Mutating a nanobody against a fungal DRBM domain-containing protein

The target is a DRBM domain-containing protein from Agaricomycetidae, possibly just one domain of it: MAVLQRKNRSDALSWNESTGGPGHAPIWTCKCKIEGEVKGVGTAAHKQDARNIAAEEALKALIDSGWS

The starting nanobody, numbered sequentially along its chain: QVQLVETGGGLVQTGGSLRLSCKASGRTSDIYIMGWFRQAPGKERDFVAKIAVLDGSTTYADSVKGRFTISRDNASNMVYLLMNNLKPEDTAVYYCAASVVIIESPTRGRITDYWGQGTQVTVSS

In silico complex, binder last:
Amino acid sequence: MAVLQRKNRSDALSWNESTGGPGHAPIWTCKCKIEGEVKGVGTAAHKQDARNIAAEEALKALIDSGWS
Amino acid sequence: QVQLVETGGGLVQTGGSLRLSCKASGRTSDIYIMGWFRQAPGKERDFVAKIAVLDGSTTYADSVKGRFTISRDNASNMVYLLMNNLKPEDTAVYYCAASVVIIESPTRGRITDYWGQGTQVTVSS
Repeated sequence: MAVLQRKNRSDALSWNESTGGPGHAPIWTCKCKIEGEVKGVGTAAHKQDARNIAAEEALKALIDSGWS
Repeated sequence: QVQLVETGGGLVQTGGSLRLSCKASGRTSDIYIMGWFRQAPGKERDFVAKIAVLDGSTTYADSVKGRFTISRDNASNMVYLLMNNLKPEDTAVYYCAASVVIIESPTRGRITDYWGQGTQVTVSS
């Protein structure tokens, strides 16, 4: 018998950050994963900028794929 | 935490109109989507409409396109569902929902949904 349920959904988010490029001018790459899948990638001279770019891309993917 | 409170439900005749309101309070700055779901007796909770906080883009279930309009007032943290040309099959409890990003550490977080208690909409023949 079907039971009326209030759904609570929780998706795991994680960030992975790395550097590359010339040692005196490193380039940061940040990957934002949702449930283990990369949904956003950001690359920038500063870590927080790369993180923000990755987060924005992942958020757009969540909006496009969530709730429907 | 986020709290959602729906108002505006009621009894309306086929072809009529109704506007639902949802007030979000608490840590509302972390909300990235708000929307509406509905659940008819004996059925699963179904998506109705969503609105993205960032750019205001909207998405509707096929069954309500052209009849329902979702909108959001950023200043008041209010989301509305204007329901026109109502049909008996629109009868359901309507739930406001918000999806929120929660940061748990510098490298980890989660996405979670918050739900209102629901408001009954009944469309009579």

All structures and outcomes here come from computation, not from experiments.

The first mutant changes CDR3, with I to L at position 111 and T to K at position 112. I111 pairs its backbone with the target's D11 and rests against D11, L13 and L62, while T112 only grazes the target's R9 and S10. The binder with these mutations is predicted to roughly match the parent sequence, which stays in place. Its pose is uncertain, so contacts cannot explain the tie.

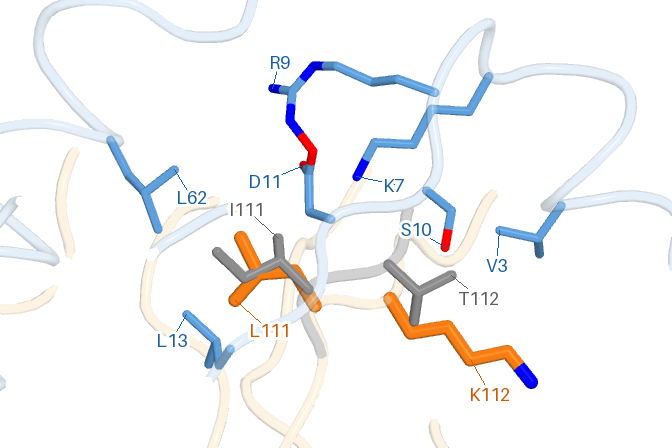
I to L at 111 and T to K at 112 near the target's R9, D11 and L13, with old side chains gray, new ones orange and target residues blue. These views use one predicted model apiece and draw its polar contacts as dashes; the text goes by what most predictions agree on, which may be fewer bonds.

Next come Y to N at position 32 and G to Y at position 35, both in CDR1. Y32 lies against the target's L59, L62 and I63, and G35 brushes its W67. The prediction classes this mutant as affinity-reducing, and it is dropped. No reliable pose emerges, but a small polar asparagine may cover that greasy patch poorly, or the new tyrosine may crowd W67.

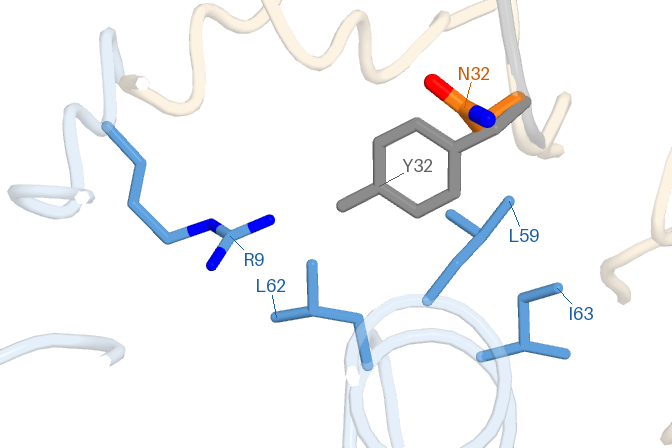
Y to N at 32, overlaid on the parent's pose, with the target's L59, L62 and I63.

Back in CDR3, we have P to S at position 106 and R to L at position 110. The backbone of P106 hydrogen bonds to the target's R51, and R110 skims the target's S10, D11 and L13. According to the prediction, the pair makes the binder no better or worse at holding the target, so the parent remains. The pose is unresolved, though neither original side chain appears to have been doing much.

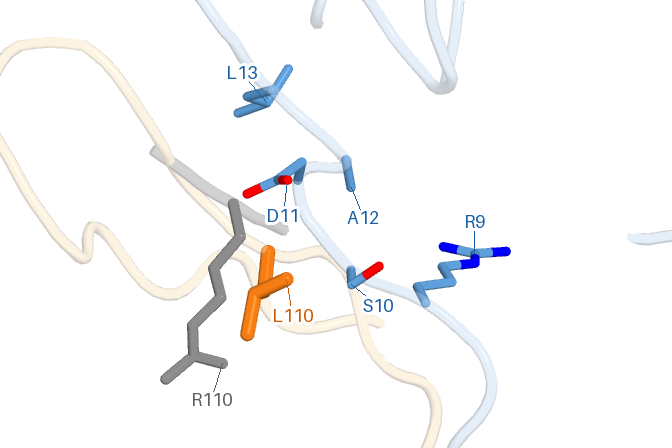
R to L at 110 beside the target's S10, D11 and L13.

Another CDR3 mutant combines A to V at position 97, V to I at position 101 and T to S at position 107. A97 sits against the target's W67, V101 hardly reaches its L13, and T107 pairs backbones with its W15. This variant is expected to bind more strongly than the parent, and takes its place. V97 and S107 keep the old contacts, while I101 nestles against the target's L13, W15 and L59. The longer side chain plausibly fills a hydrophobic gap between strand and helix, though it is not tested alone. The binder's A52 and L54 also pick up the target's K60 and N52, respectively.

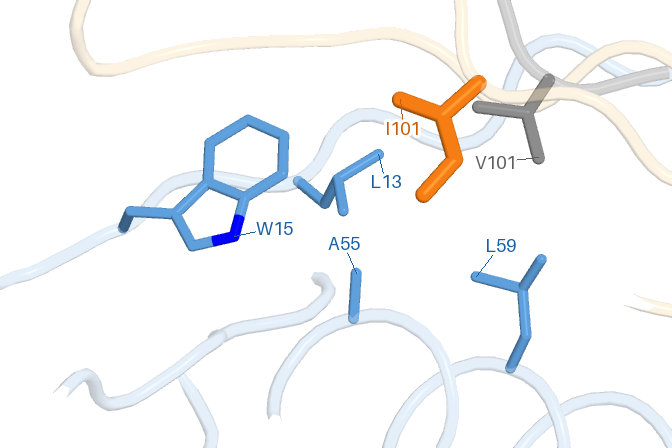
V to I at 101 among the target's L13, W15, A55 and L59.

Now take S to W at position 57, in CDR2, and G to A at position 109, in CDR3. S57 hydrogen bonds to the target's K60, and G109 pairs backbones with the target's L13. Taken together, the mutations appear to strongly disfavor predicted binding, and neither is kept. With no trustworthy pose, we can only guess that tryptophan gives up the bond to K60, or that even a methyl group at 109 disturbs the strand pairing.

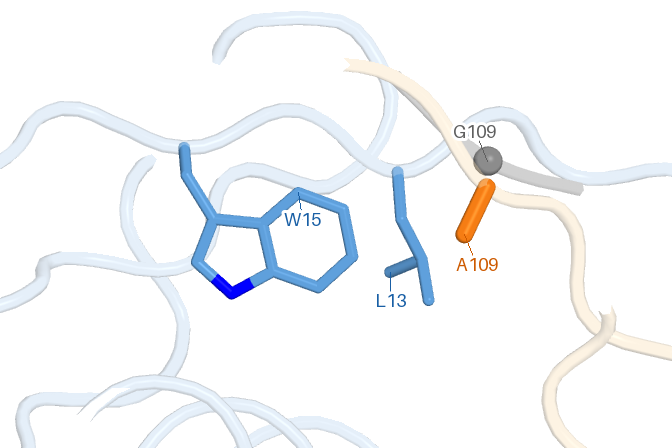
G to A at 109 beside the target's L13 and W15.

The next mutant carries Y to V at position 32, D to Y at position 55 and G to S at position 109. In this parent, Y32 hydrogen bonds to the target's N52 and leans on its A55, E56 and L59. D55, in CDR2, forms a salt bridge with the target's K60, and G109 still pairs with its L13. The predicted binding outcome, compared with the parent, is a large loss, and the mutant is discarded. It cannot be placed reliably, and shortened packing, a missing salt bridge or a side chain at 109 could each be responsible.

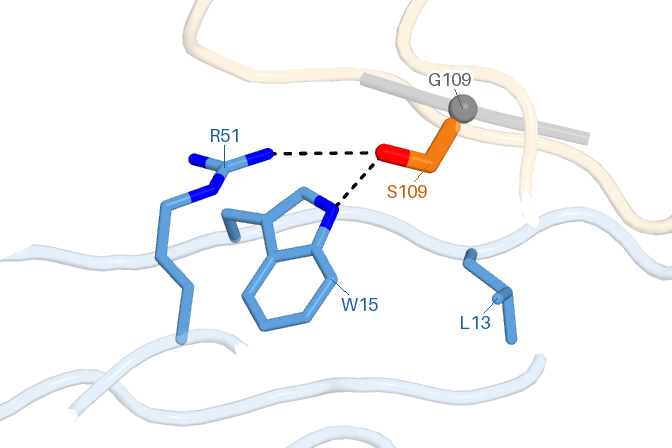
G to S at 109 near the target's L13, W15 and R51.

S to D at position 57 then comes with G to V at position 109, replacing the residues that bond to the target's K60 and L13. The binder with this pair is predicted to underperform the parent, which is retained. Its pose is unclear. Aspartate could in principle suit a neighboring lysine, so suspicion leans toward the branched valine.

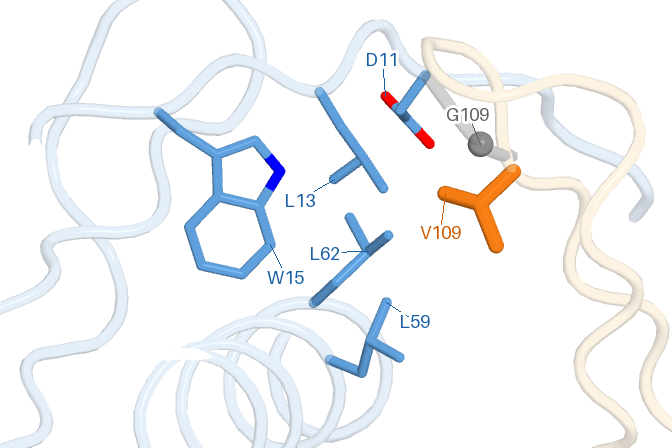
G to V at 109 with the target's D11, L13 and W15.

G to L at position 109 is paired with D to R at position 113. G109 holds the backbone of the target's L13, while D113 makes a salt bridge with the target's R9 and a hydrogen bond to its W67. This mutant is classed as affinity-reducing in the prediction and is set aside. There is no dependable pose, but besides adding bulk at 109, it would put a positive charge beside R9.

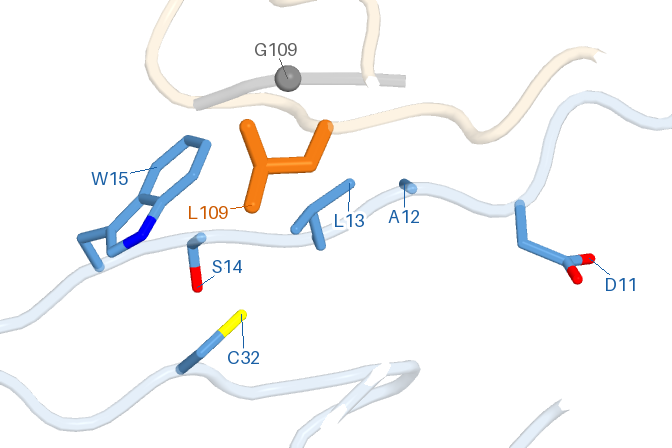
G to L at 109, overlaid on the parent's pose, with the target's L13, S14 and W15.

Next are A to F at position 52, in CDR2, and S to R at position 99, in CDR3. A52 touches the target's E56 and K60, and S99 makes only glancing contact with the target's R9, L59, I63 and W67. According to the prediction, these make the binder better at holding the target, and the mutant becomes the parent sequence. F52 keeps the old contacts and adds the target's L59. R99 forms a salt bridge with the target's D64 and lies against its W67. The binder's K50 gains a hydrogen bond to the W67 backbone, though some packing on the target's I63 is lost. Both larger side chains probably fill unused space, and the credit cannot be divided.

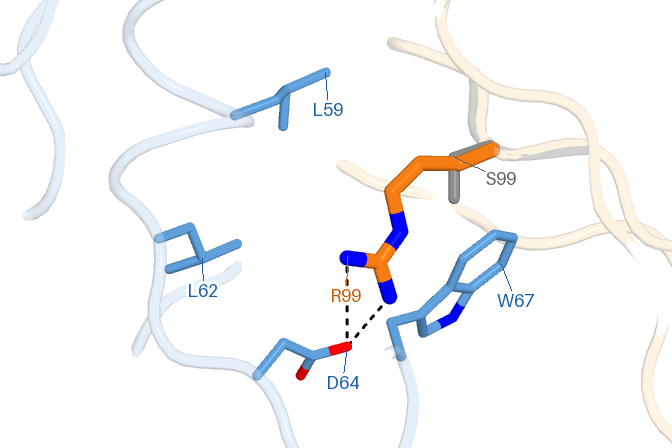
S to R at 99, with the old binder overlaid on the new pose, near the target's D64 and W67.

The following mutant has G to V at position 35, I to N at position 103 and G to R at position 109. G35 is just within reach of the target's W67, I103 rests on its W15, and G109 pairs with its L13. The variant is expected to bind far more weakly than the parent and goes no further. No clear pose is available, but replacing two glycines may cause crowding, and asparagine is a poor hydrophobic partner for tryptophan.

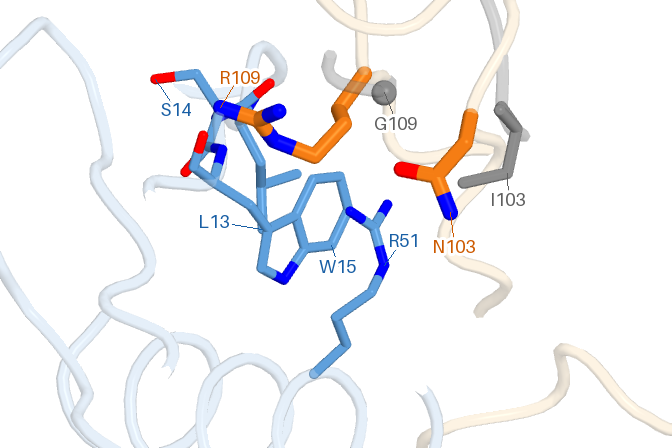
G to R at 109 and I to N at 103, overlaid on the parent's pose, with the target's L13 and W15.

Then come Y to M at position 32 and V to A at position 97, which restores the starting residue. Y32 hydrogen bonds to the target's N52 and packs against N52, A55 and L59, while V97 touches the target's W67. Together, the mutations appear to favor predicted binding, and both enter the parent sequence. M32 gives up the hydrogen bond and lies along the target's A55, E56 and L59, and A97 still meets W67. A long, flexible nonpolar chain may fit this helix better than a rigid ring, although the reversion could also contribute.

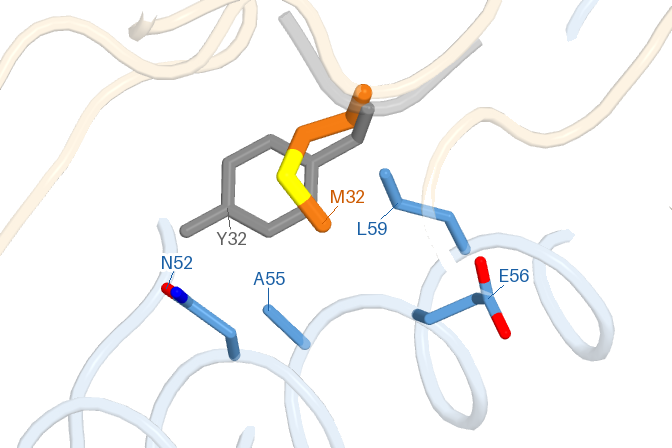
Y to M at 32 against the target's N52, A55, E56 and L59.

The next mutant brings S to Y at position 57, R to F at position 99 and G to R at position 109. S57 bonds to the target's K60 and G109 to its L13. R99 now hydrogen bonds to the backbone of the target's S65 while resting on W67. Against the parent, the computed binding outcome is a large loss, so nothing is carried forward. The pose is uncertain, but phenylalanine cannot supply arginine's hydrogen bond, and the glycine at 109 is again gone.

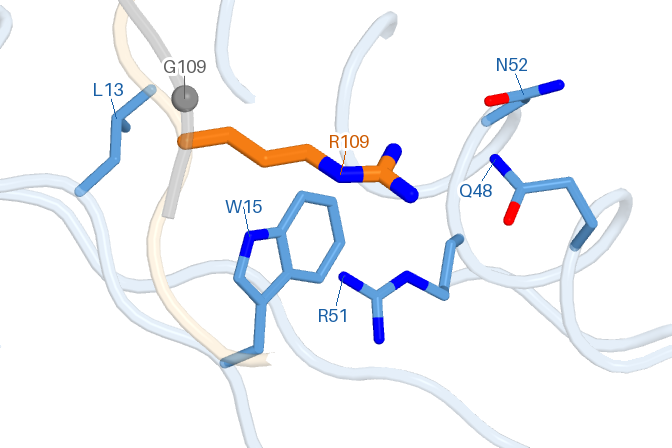
G to R at 109 near the target's L13, W15 and R51.

Within CDR3, I to E at position 103 accompanies R to K at position 108. I103 packs against the target's W15, and R108 skims the target's L13, S14 and W15. The binder with these mutations is predicted to underperform the parent and is not kept. K108 stays peripheral, while E103 trades the W15 contact for a salt bridge with the target's R51. That charge pair apparently fails to repay the lost hydrophobic packing.

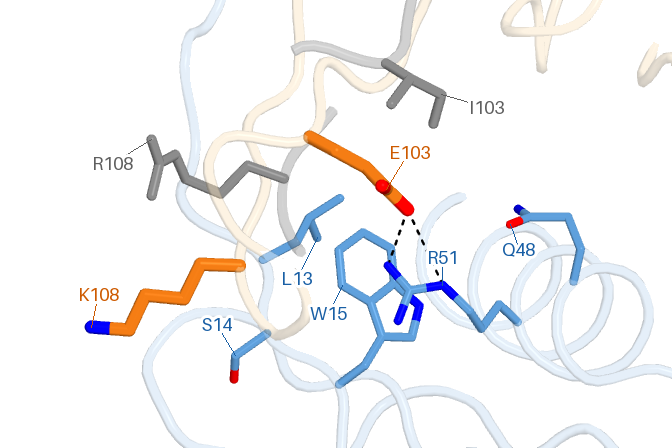
I to E at 103 and R to K at 108 with the target's S14, W15 and R51.

I to L at position 103 is combined with R to L at position 110. I103 sits on the target's W15, and in this parent R110 has a salt bridge with the target's D11, despite lying near its R9. The prediction classes the mutant as strongly affinity-reducing, and the parent stands. No convincing pose is found. Leucine at 110 was part of a neutral mutant before that salt bridge appeared, so the bridge may now matter, or position 103 may need isoleucine's particular shape.

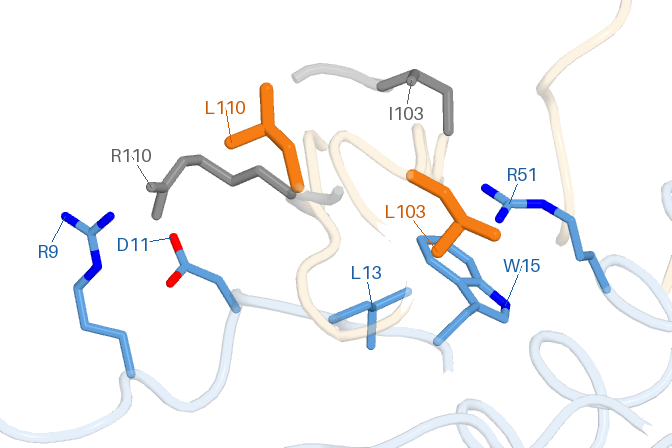
R to L at 110 and I to L at 103, overlaid on the parent's pose, with the target's R9, D11 and W15.

Next we have R to T at position 108 and I to K at position 111. R108 only brushes the target's strand, whereas I111 pairs backbones with the target's D11 and packs against D11, L13 and L59. According to the prediction, the binder becomes much worse at holding the target, so the mutant is dropped. T108 remains marginal. K111 keeps the backbone bond and adds a salt bridge to D11, but leaves L59. The pose shifts, and the binder's M32 loses its helix contacts. A charge probably sits badly at this hydrophobic spot.

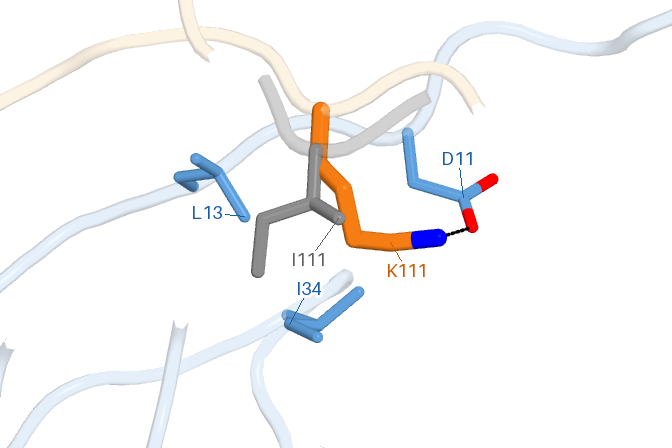
I to K at 111, with the old binder overlaid on the new pose, beside the target's D11, L13 and I34.

Another mutant makes L to V at position 54, D to G at position 55 and R to K at position 108. L54 touches the target's N52, I53 and E56, D55 bridges to the target's K60 while close to the like-charged E56, and R108 has little contact. This variant is expected to bind on par with the parent, which is kept. V54 preserves the packing, and backbone hydrogen bonds to E56 survive at both 54 and 55. Glycine removes an attraction and a repulsion together, which may roughly cancel.

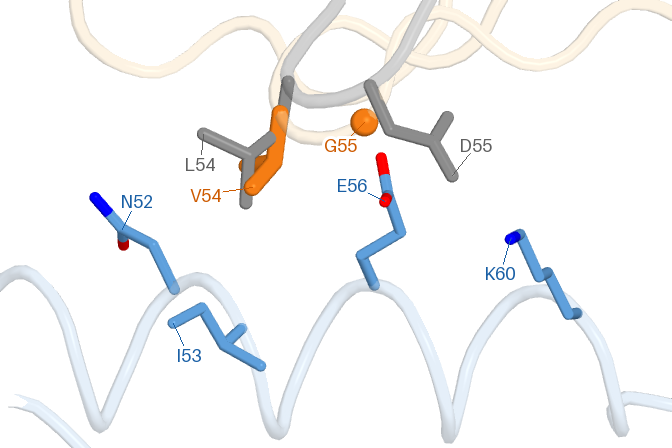
L to V at 54 and D to G at 55 along the target's N52, I53, E56 and K60.

I to L at position 101 comes with I to T at position 111. I101 packs against the target's L13 and W15, and I111 against its D11, L13 and L59. Taken together, these appear to strongly disfavor predicted binding, and neither is adopted. L101 touches the target's W15 and A55, and T111 gains hydrogen bonds around its S10 and D11, but both let go of L13. The new polar contacts seem a poor exchange for covering that leucine.

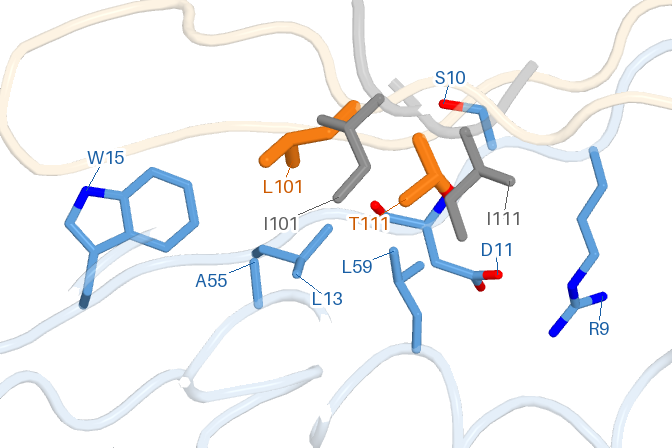
I to L at 101 and I to T at 111 around the target's D11, L13, W15 and L59.

The best design is predicted to bind far better than the starting nanobody, with moderate confidence in its modelled interface. It carries Y to M at position 32, A to F at 52, S to R at 99, V to I at 101 and T to S at 107: QVQLVETGGGLVQTGGSLRLSCKASGRTSDIMIMGWFRQAPGKERDFVAKIFVLDGSTTYADSVKGRFTISRDNASNMVYLLMNNLKPEDTAVYYCAARVIIIESPSRGRITDYWGQGTQVTVSS

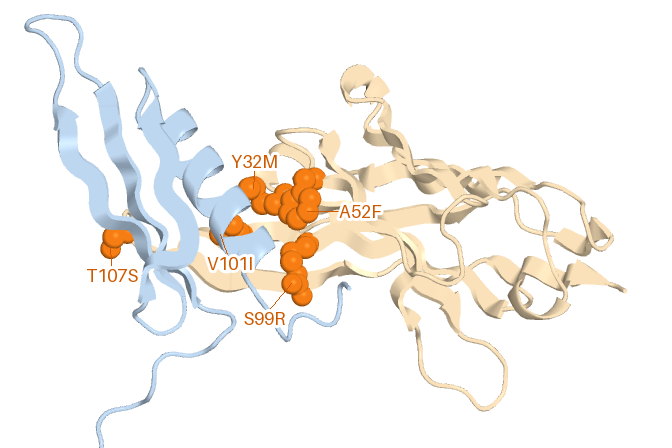
The final complex, with the target pale blue, the binder pale orange and side chains that differ from the start as orange spheres.

The predictions favor a CDR3 that pairs its backbone with the target's D11, L13 and W15 through binder positions 111, 109 and 107, with isoleucines at 101, 103 and 111 covering the target's L13, W15 and L59. Position 109 is best left as glycine, since every mutant replacing it fares worse, although each carries other mutations too.

Along the target's helix from A55 to K60, the favored binder has large nonpolar side chains, M32 and F52, and a small hydrogen-bonding S57. Its positions 54 and 55 appear more forgiving. The target's W67 is surrounded by the binder's I33, F37, F47, K50, A97, R99 and D113, with R99 also bonding to the neighboring backbone.

The predictions argue against bulk at binder positions 35 and 57, short side chains at 32, and charged or polar residues at 103 and 111. On this target, a new salt bridge or hydrogen bond does not seem worth the loss of hydrophobic packing on L13, W15 or L59.